# Designing a minibinder against a Roseburia LprI family protein

The target was a lysozyme inhibitor LprI family protein from Roseburia, or possibly one domain of it.

Target sequence: MADPQTKEKILTEQRNWIDMKEEVTLLDIGSYEENGSMYPLLQNSYLEEITKNRAYVIANELAKIKGESFVMPEKSAKYGLFVDNQGTGSVYSSLITRQGLEGEDEALISIYREGETKGTFVDNGNGELAFTSDDGSVKGTIKINGWDGASFKVTETSGEAVFSAGEEVNFPFAF

Starting binder sequence: QNEEIYEKFFEYMILEAEVDLLIAIMLGLTSEELRSIFKEMMGKDFRLFRYLDDDDAYNLEERLLEVYEEFIEEYEEDN

Modelled complex:
């Protein structure tokens, strides 16, 4: 039996998730214009995947309320979409780690009021992903914490980098 | 063809409705509140799938409403 504050938090988070899912779909798989006739299948498959993940989160919360055990499935330590929504239904900052069109490990990083960068990463095998932007101007460390979100820390910059060295951003909402 | 795409969308909608049913159980919502959530969810999701043929959209909506009523009936029985 959850108290009223816990119930309101869960309901608010679910509504935020519902409001964000269209934007995160566009961020990760792009638009109809970019994908053509493949888009409906890509969109539906993506929506199903993130909805399944959301179902695990909700089932886990229900188990906690009932005093029961629930074993969360293992979430990728390498790929995912993570958002800083600042408690709203809007995407403020995002981190996407995925396999690119040619099989490369790529990341897309957007930080609220600063801009965005795209690059590649290497899995160091210790829970850290070493990121380098395509133009080489930003280097950093990505940490994926599974269901608990992700973070990005800028370790080096050069030239007219969009981010500042030493900057760290958290993306607590995992899709 | 389009049949696989539409069936995948239907499966996604049912999965999301099952999530909302779990939330309703957790929060002790009334069946009227749950119906409102199903309608809101359906409206948002059909907007996401904006390339539906009108006849296919109507058929999918009809099928979904039947499933939603089954979920509501079960919810009311279990409260």
């Amino acid at each position: 039996m959850a108290d009223p504050q816990t119930k309101e938090k869960i309901l608010t988070e679910q509504r935020n998730w519902i409001d964000m899912k269209e934007e995160v779909t566009l961020l990760d798989i792009g638009s109809y214009e970019e994908n053509g006739s493949m888009y409906p299948l890509l969109q539906n498959s993506y929506l199903e995947e993130i909805t399944k993940n959301r179902a695990y989160v909700i089932a886990n919360e229900l188990a906690k309320i009932k005093g029961e055990s629930f074993v969360m499935p293992e979430k990728s330590a390498k790929y995912g979409l993570f958002v800083d929504n600042q408690g709203t239904g809007s995407v403020y900052s995002s981190l996407i780690t995925r396999q690119g069109l040619e099989g490369e490990d790529e990341a897309l990083i957007s930080i609220y009021r600063e801009g965005e960068t795209k690059g590649t990463f290497v899995d160091n095998g210790n829970g850290e992903l070493a990121f380098t932007s395509d133009d080489g101007s930003v280097k950093g460390t990505i940490k994926i914490n599974g269901w608990d979100g992700a973070s990005f820390k800028v370790t080096e910059t050069s030239g007219e980098a969009v981010f500042s060295a030493g900057e760290e951003v958290n993306f607590p909402f995992a899709f | 063809q389009n049949e696989e795409i539409y069936e995948k969308f239907f499966e996604y909608m049912i999965l999301e409705a099952e999530v909302d049913l779990l939330i309703a159980i957790m929060l002790g919502l009334t069946s009227e509140e749950l119906r409102s959530i199903f309608k809101e969810m359906m409206g948002k999701d059909f907007r996401l799938f904006r390339y539906l043929d009108d006849d296919d959209a109507y058929n999918l909506e009809e099928r979904l409403l039947e499933v939603y009523e089954e979920f509501i009936e079960e919810y009311e029985e279990d409260n």

Nothing was measured in the laboratory: all structures and effects on binding were a model's predictions.

## Step 1. Positions 16 and 23

The binder's first helix took two mutations, E to D at position 16 and I to K at position 23. E16 had formed a salt bridge with target K21, and I23 had rested against target Q14 and I58. By the model, the variant was far less likely to bind than the starting design, which remained the running best. No reliable pose emerged. A charge in place of a packed hydrocarbon may have been costly, though the shorter acid could have contributed.

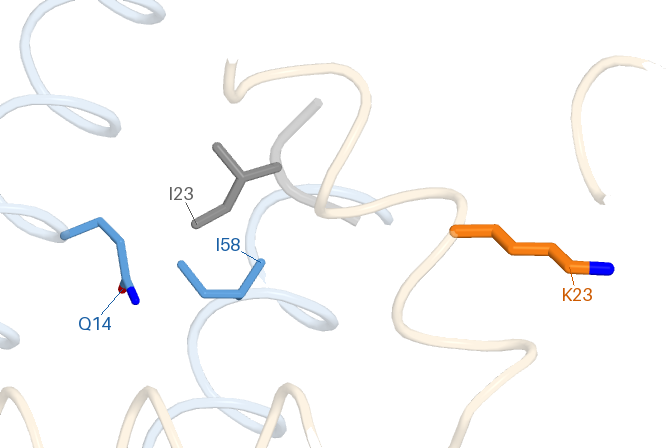
I to K at position 23, overlaid on the earlier pose, with the old side chain gray, the new one orange and target Q14 and I58 blue. Each close-up shows one of several predicted models, with close polar atoms joined by dashes; a bond that most other predictions lack is treated as absent in the text.

## Step 2. Position 19

The single mutation V to G at position 19 removed a side chain that had touched target A55. Predicted binding became far less likely, and the mutation was dropped. The model could not place the binder with confidence. Glycine probably left a hollow over the small alanine, and its flexibility may have loosened the helix.

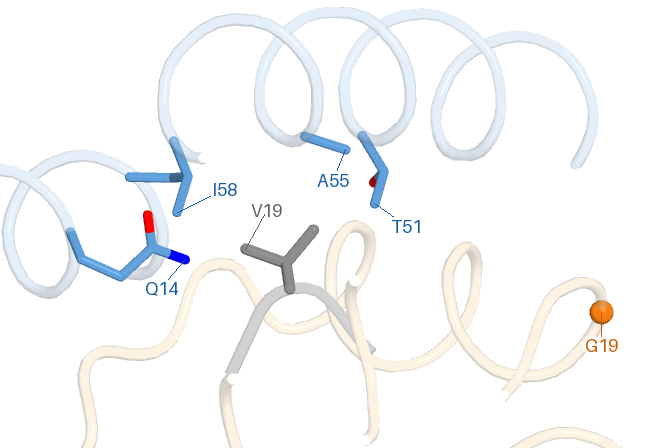
V to G at position 19, overlaid on the earlier pose near target Q14, T51, A55 and I58.

## Step 3. Positions 15, 48 and 49

This step combined L to I at position 15 with two mutations in the second helix, L to M at position 48 and F to Y at position 49. On the target, L15 had contacted T51 and K52, L48 had met E22 and Q43, and F49 had covered P40 and N44. The model judged this design far more likely to bind, and it became the running best.

I15 kept the same partners. M48 retained a backbone hydrogen bond to target Q43 and stretched across K21, E22, T25 and L47. Y49 lay against target Q43, N44 and L47, hydrogen bonding to N44. Elsewhere, binder E40 gained a salt bridge to target R15. Methionine's flexible reach and tyrosine's hydroxyl plausibly suited this partly polar surface, but neither was tested alone.

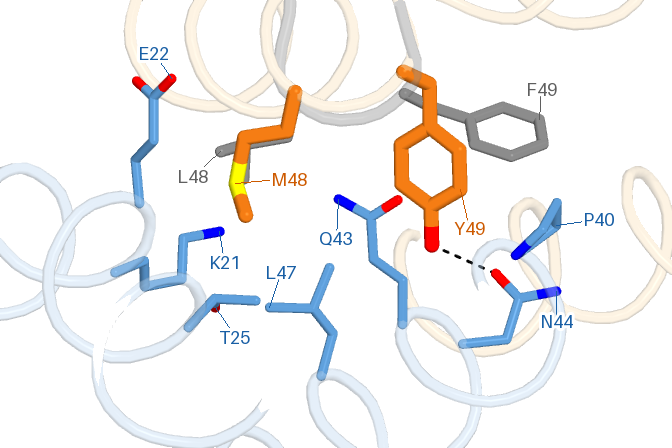
L to M at position 48 and F to Y at position 49, with target K21, E22, T25, Q43, N44 and L47.

## Step 4. Positions 26, 48 and 52

Next came M to P at position 26, M to Q at position 48 and L to E at position 52. M26 had nestled among target I10, E61, L62 and I65, M48 had spanned its broad patch, and loop residue L52 had grazed target P40. Binding was far less likely by the model, so the running best stood. P26 touched only target L62, Q48 scarcely reached Q43, and E52 had no stable partner. Lost packing was a likely cause, perhaps compounded by proline disturbing the helix.

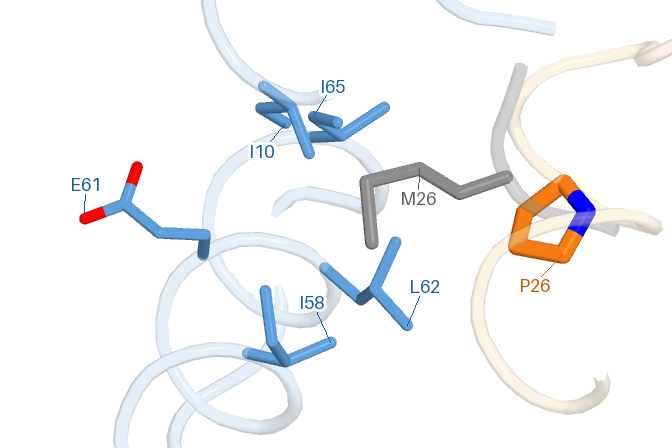
M to P at position 26, with target I10, E61, L62 and I65.

## Step 5. Positions 16 and 40

Two acids became hydrophobic: E to V at position 16 and E to L at position 40. They had formed salt bridges with target K21 and R15, respectively, although E40 also sat near the like charge of target D19. The variant, less likely to bind by the model, was set aside. V16 only brushed target T51, and L40 made no lasting contact. The salt bridges had apparently been given up with no packing in return.

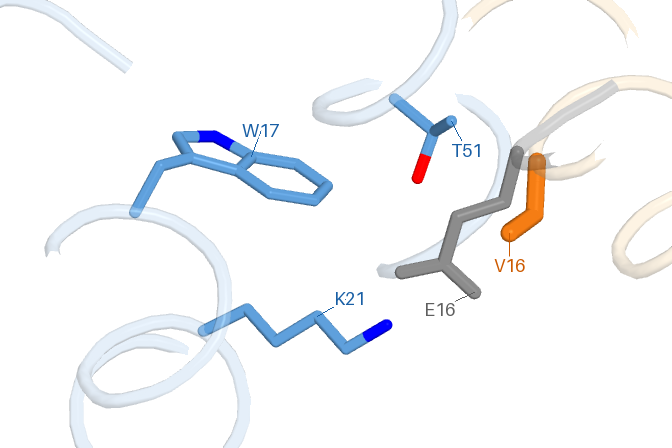
E to V at position 16, with target W17, K21 and T51.

## Step 6. Positions 9, 51 and 53

The mutations were F to L at position 9, Y to W at position 51 and D to A at position 53. F9 had skimmed target N44, Y51 had lain against target Y32, Y39, P40 and Q43, and D53 had lacked a steady partner. The model rated the combination less likely to bind, and it was not kept. W51 preserved a hydrogen bond to target Q43 but packed only against P40, while L9 and A53 added nothing. Binder K8 and Y49 also stopped packing against target N44, so the cost may have arisen in several places.

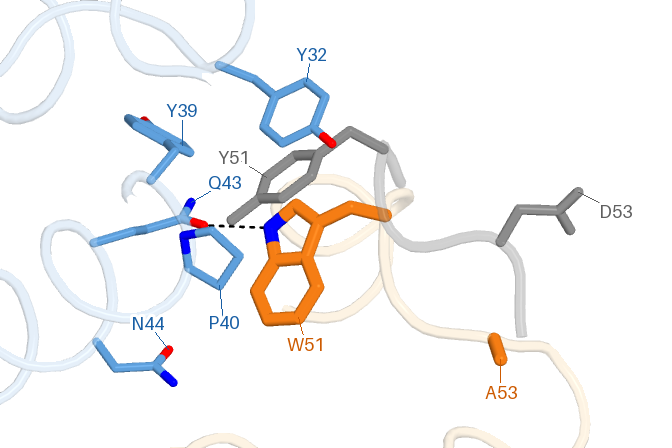
Y to W at position 51 and D to A at position 53, with target Y32, Y39, P40 and Q43.

## Step 7. Positions 9, 12 and 16

This step introduced F to Y at position 9, Y to W at position 12 and E to D at position 16. On the target, F9 had lightly met N44, Y12 had contacted L47 and E48, and E16 had engaged K21 and T51. The predicted likelihood of binding fell, leaving the running best unchanged. Both new rings packed against target N44, and D16 kept the salt bridge but lost T51. Binder V19 also lost target I58. With gains alongside losses, the contacts offered no clear explanation.

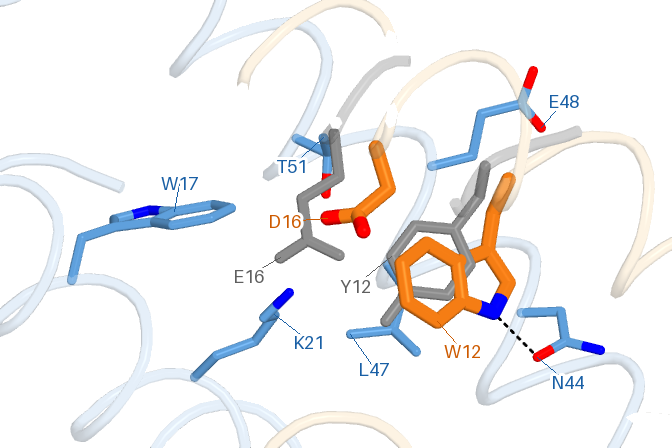
Y to W at position 12 and E to D at position 16, with target K21, N44, L47, E48 and T51.

## Step 8. Position 12

Y to I at position 12 replaced the ring beside target L47 and E48. This made the design more likely to bind, by the model, and it became the running best. I12 held both partners and added target N44 and T51, while binder I5 and K8 gained packing against target L41 and E48, respectively. A compact, branched side chain probably let the helices fit together more snugly.

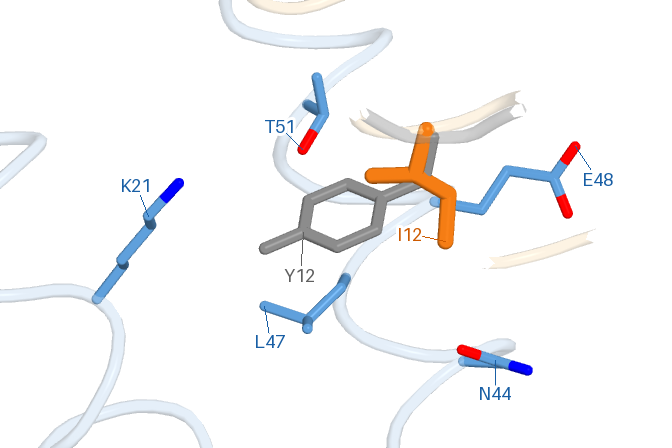
Y to I at position 12, with target N44, L47, E48 and T51.

## Step 9. Position 49

Y to N at position 49 replaced the ring that had lain across target Q43, N44 and L47. The model found binding far less likely, and tyrosine stayed. N49 hardly reached Q43 and made no hydrogen bond to N44, and binder W-free loop residue Y51 lost its own bond to Q43. Asparagine can hydrogen bond, but it seemingly lacked the length and flat surface this site needed.

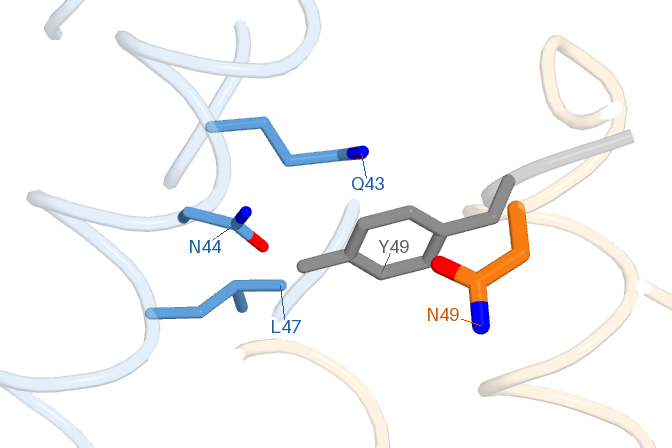
Y to N at position 49, with target Q43, N44 and L47.

## Step 10. Positions 16, 19 and 25

The first helix received E to I at position 16, V to L at position 19 and I to L at position 25. On the target, E16 had engaged W17, K21 and T51, V19 had fitted against R54, A55 and I58, and I25 had brushed M1. Far less likely to bind by the model, this variant was discarded. I16 kept only T51, L19 kept only A55, and L25 had no steady contact. Binder I15 also lost its packing. Target K21 may have missed a polar partner, and leucine may have been too bulky at position 19.

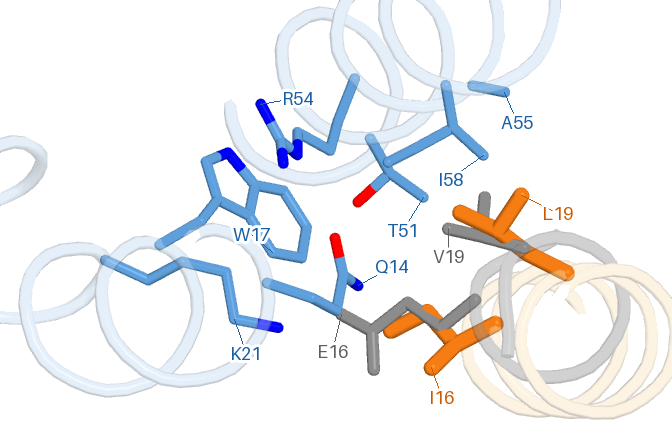
V to L at position 19 and E to I at position 16, with target W17, K21, T51, R54, A55 and I58.

## Step 11. Positions 5, 26 and 52

Here the mutations were I to L at position 5, M to L at position 26 and L to V at position 52. On the target, I5 had met P40, L41 and N44, M26 had touched I10, E61, L62 and I65, and L52 had just reached P40. Binding became less likely in the model, and none was retained. L5 kept its contacts, L26 lost E61, and V52 had no stable partner. Binder Y49 and Y51 also lost some packing, suggesting that even conservative changes in shape could unsettle neighbours.

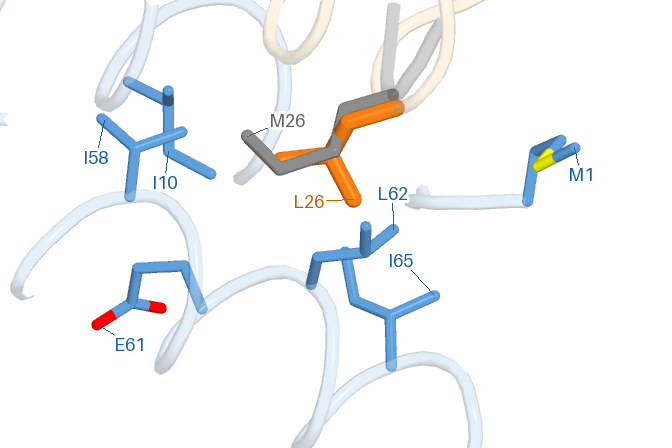
M to L at position 26, with target I10, E61, L62 and I65.

## Step 12. Positions 9 and 52

F to I at position 9 was paired with L to R at position 52. The old residues had made only glancing contact with target N44 and P40, respectively. By the model, the pair was far less likely to bind, so the running best held. I9 packed against N44, while R52 found no steady partner. Binder I5 lost its backbone hydrogen bond to N44, and binder F46 gained contacts with target E22, Q43 and L47. The binder may have shifted, but the contacts did not explain so large a drop.

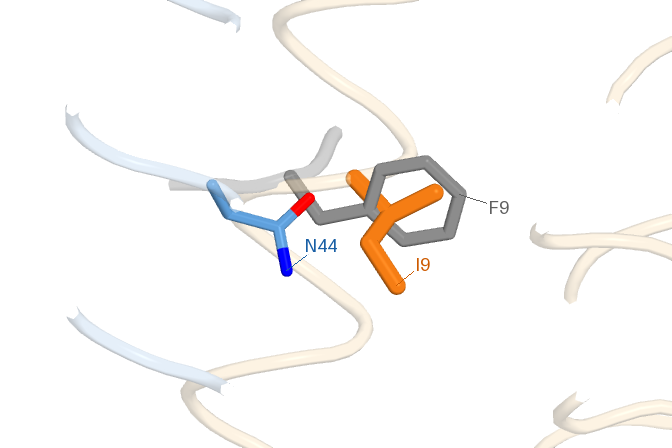
F to I at position 9, with target N44.

## Step 13. Positions 16, 45 and 51

This step joined E to Q at position 16, D to S at position 45 and Y to W at position 51. Both acids had formed salt bridges with target K21, and Y51 had contacted target Y32, Y39, P40 and Q43. The result was more likely to bind, according to the model, and all three were carried forward. Q16 and S45 each hydrogen bonded to K21, suggesting that neutral polar partners sufficed there. W51 touched Y39 and P40 and bonded to Q43. Tryptophan had also appeared in the rejected step 6, so its own contribution remained uncertain.

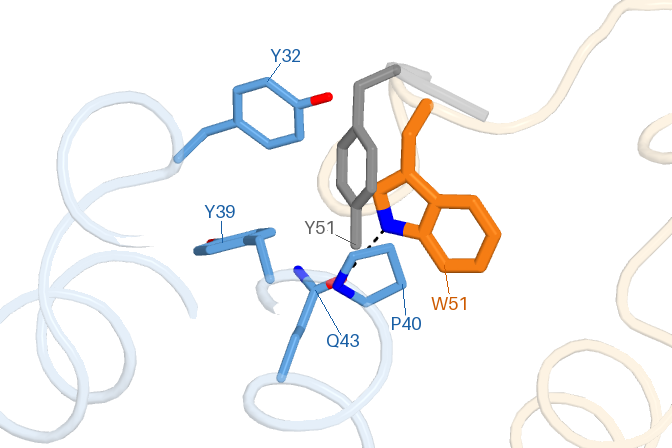
Y to W at position 51, with target Y32, Y39, P40 and Q43.

## Step 14. Positions 12, 22 and 48

The mutations were I to P at position 12, L to I at position 22 and M to K at position 48. On the target, I12 had touched N44, L47, E48 and T51, L22 had met I58 and A59, and M48 had covered K21, E22 and L47. The modelled chance of binding dropped sharply, and the variant was rejected. There was no trustworthy pose to inspect. Proline could have disrupted the first helix, and lysine could have been repelled by target K21.

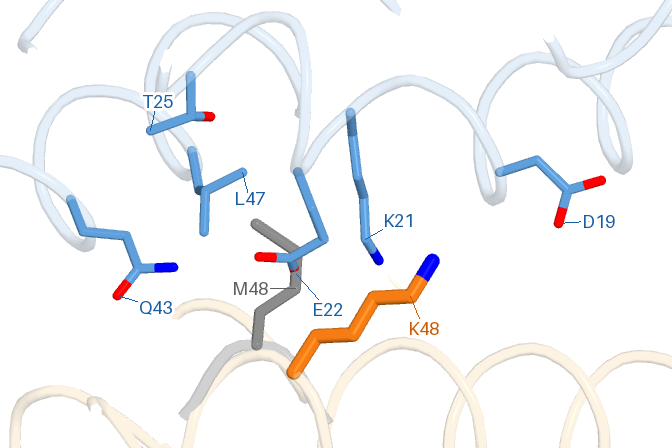
M to K at position 48, with target K21, E22, T25, Q43 and L47.

## Step 15. Positions 20 and 44

D to I at position 20 accompanied K to V at position 44. D20 had grazed target Q14, while K44 had touched target I18 and formed a salt bridge with D19. The model rated this design more likely to bind, making it the running best. I20 lightly met target Q14 and I18, V44 packed against I18 and K21, and binder Q16 gained a hydrogen bond to target T51. Nonpolar company for I18 may have outweighed the lost salt bridge, though neither mutation was isolated.

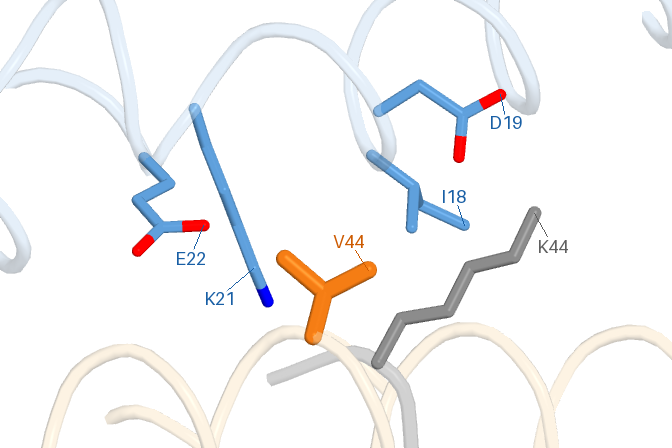
K to V at position 44, with target I18, D19, K21 and E22.

## The overall best design

The design from step 15 was the overall best, far more likely to bind than the start by the model.

Final binder sequence: QNEEIYEKFFEIMIIQAEVILLIAIMLGLTSEELRSIFKEMMGVSFRMYRWLDDDDAYNLEERLLEVYEEFIEEYEEDN

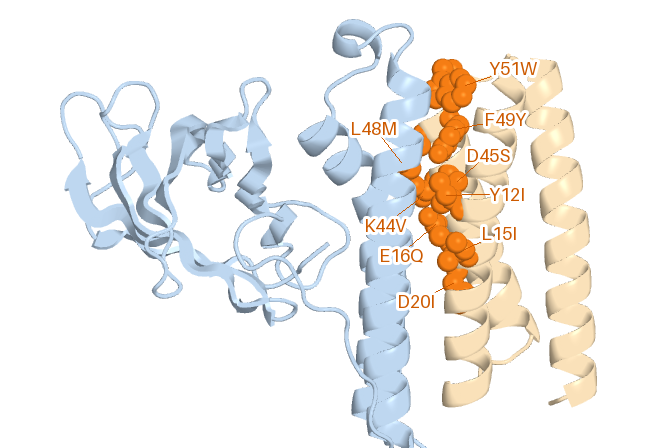
The final complex, with the target pale blue, the binder pale orange and side chains that differ from the start as orange spheres.

## What this target wanted from a binder

Along the binder's first helix, the predictions favored closely fitting hydrophobic side chains: I12 against target L47 and T51, V19 against A55 and I58, I23 against I10 and I58, and M26 against L62. Around target K21, they favored polar partners at binder positions 16 and 45, which did not need to be charged. Nearby, nonpolar residues at binder positions 20 and 44 were favored as a pair beside target I18.

In the second helix and the following loop, the favored binder had a long, uncharged M48, a Y49 that both packed and hydrogen bonded to target N44, and an aromatic residue at position 51 bonding to target Q43.

The clearest things to avoid, each predicted in isolation, were glycine at binder position 19 and asparagine at 49. Combined mutations argued less directly against proline in the first helix, lysine at 23 or 48, leucine at 19, hydrophobic residues at 16, and replacing F9 or L52.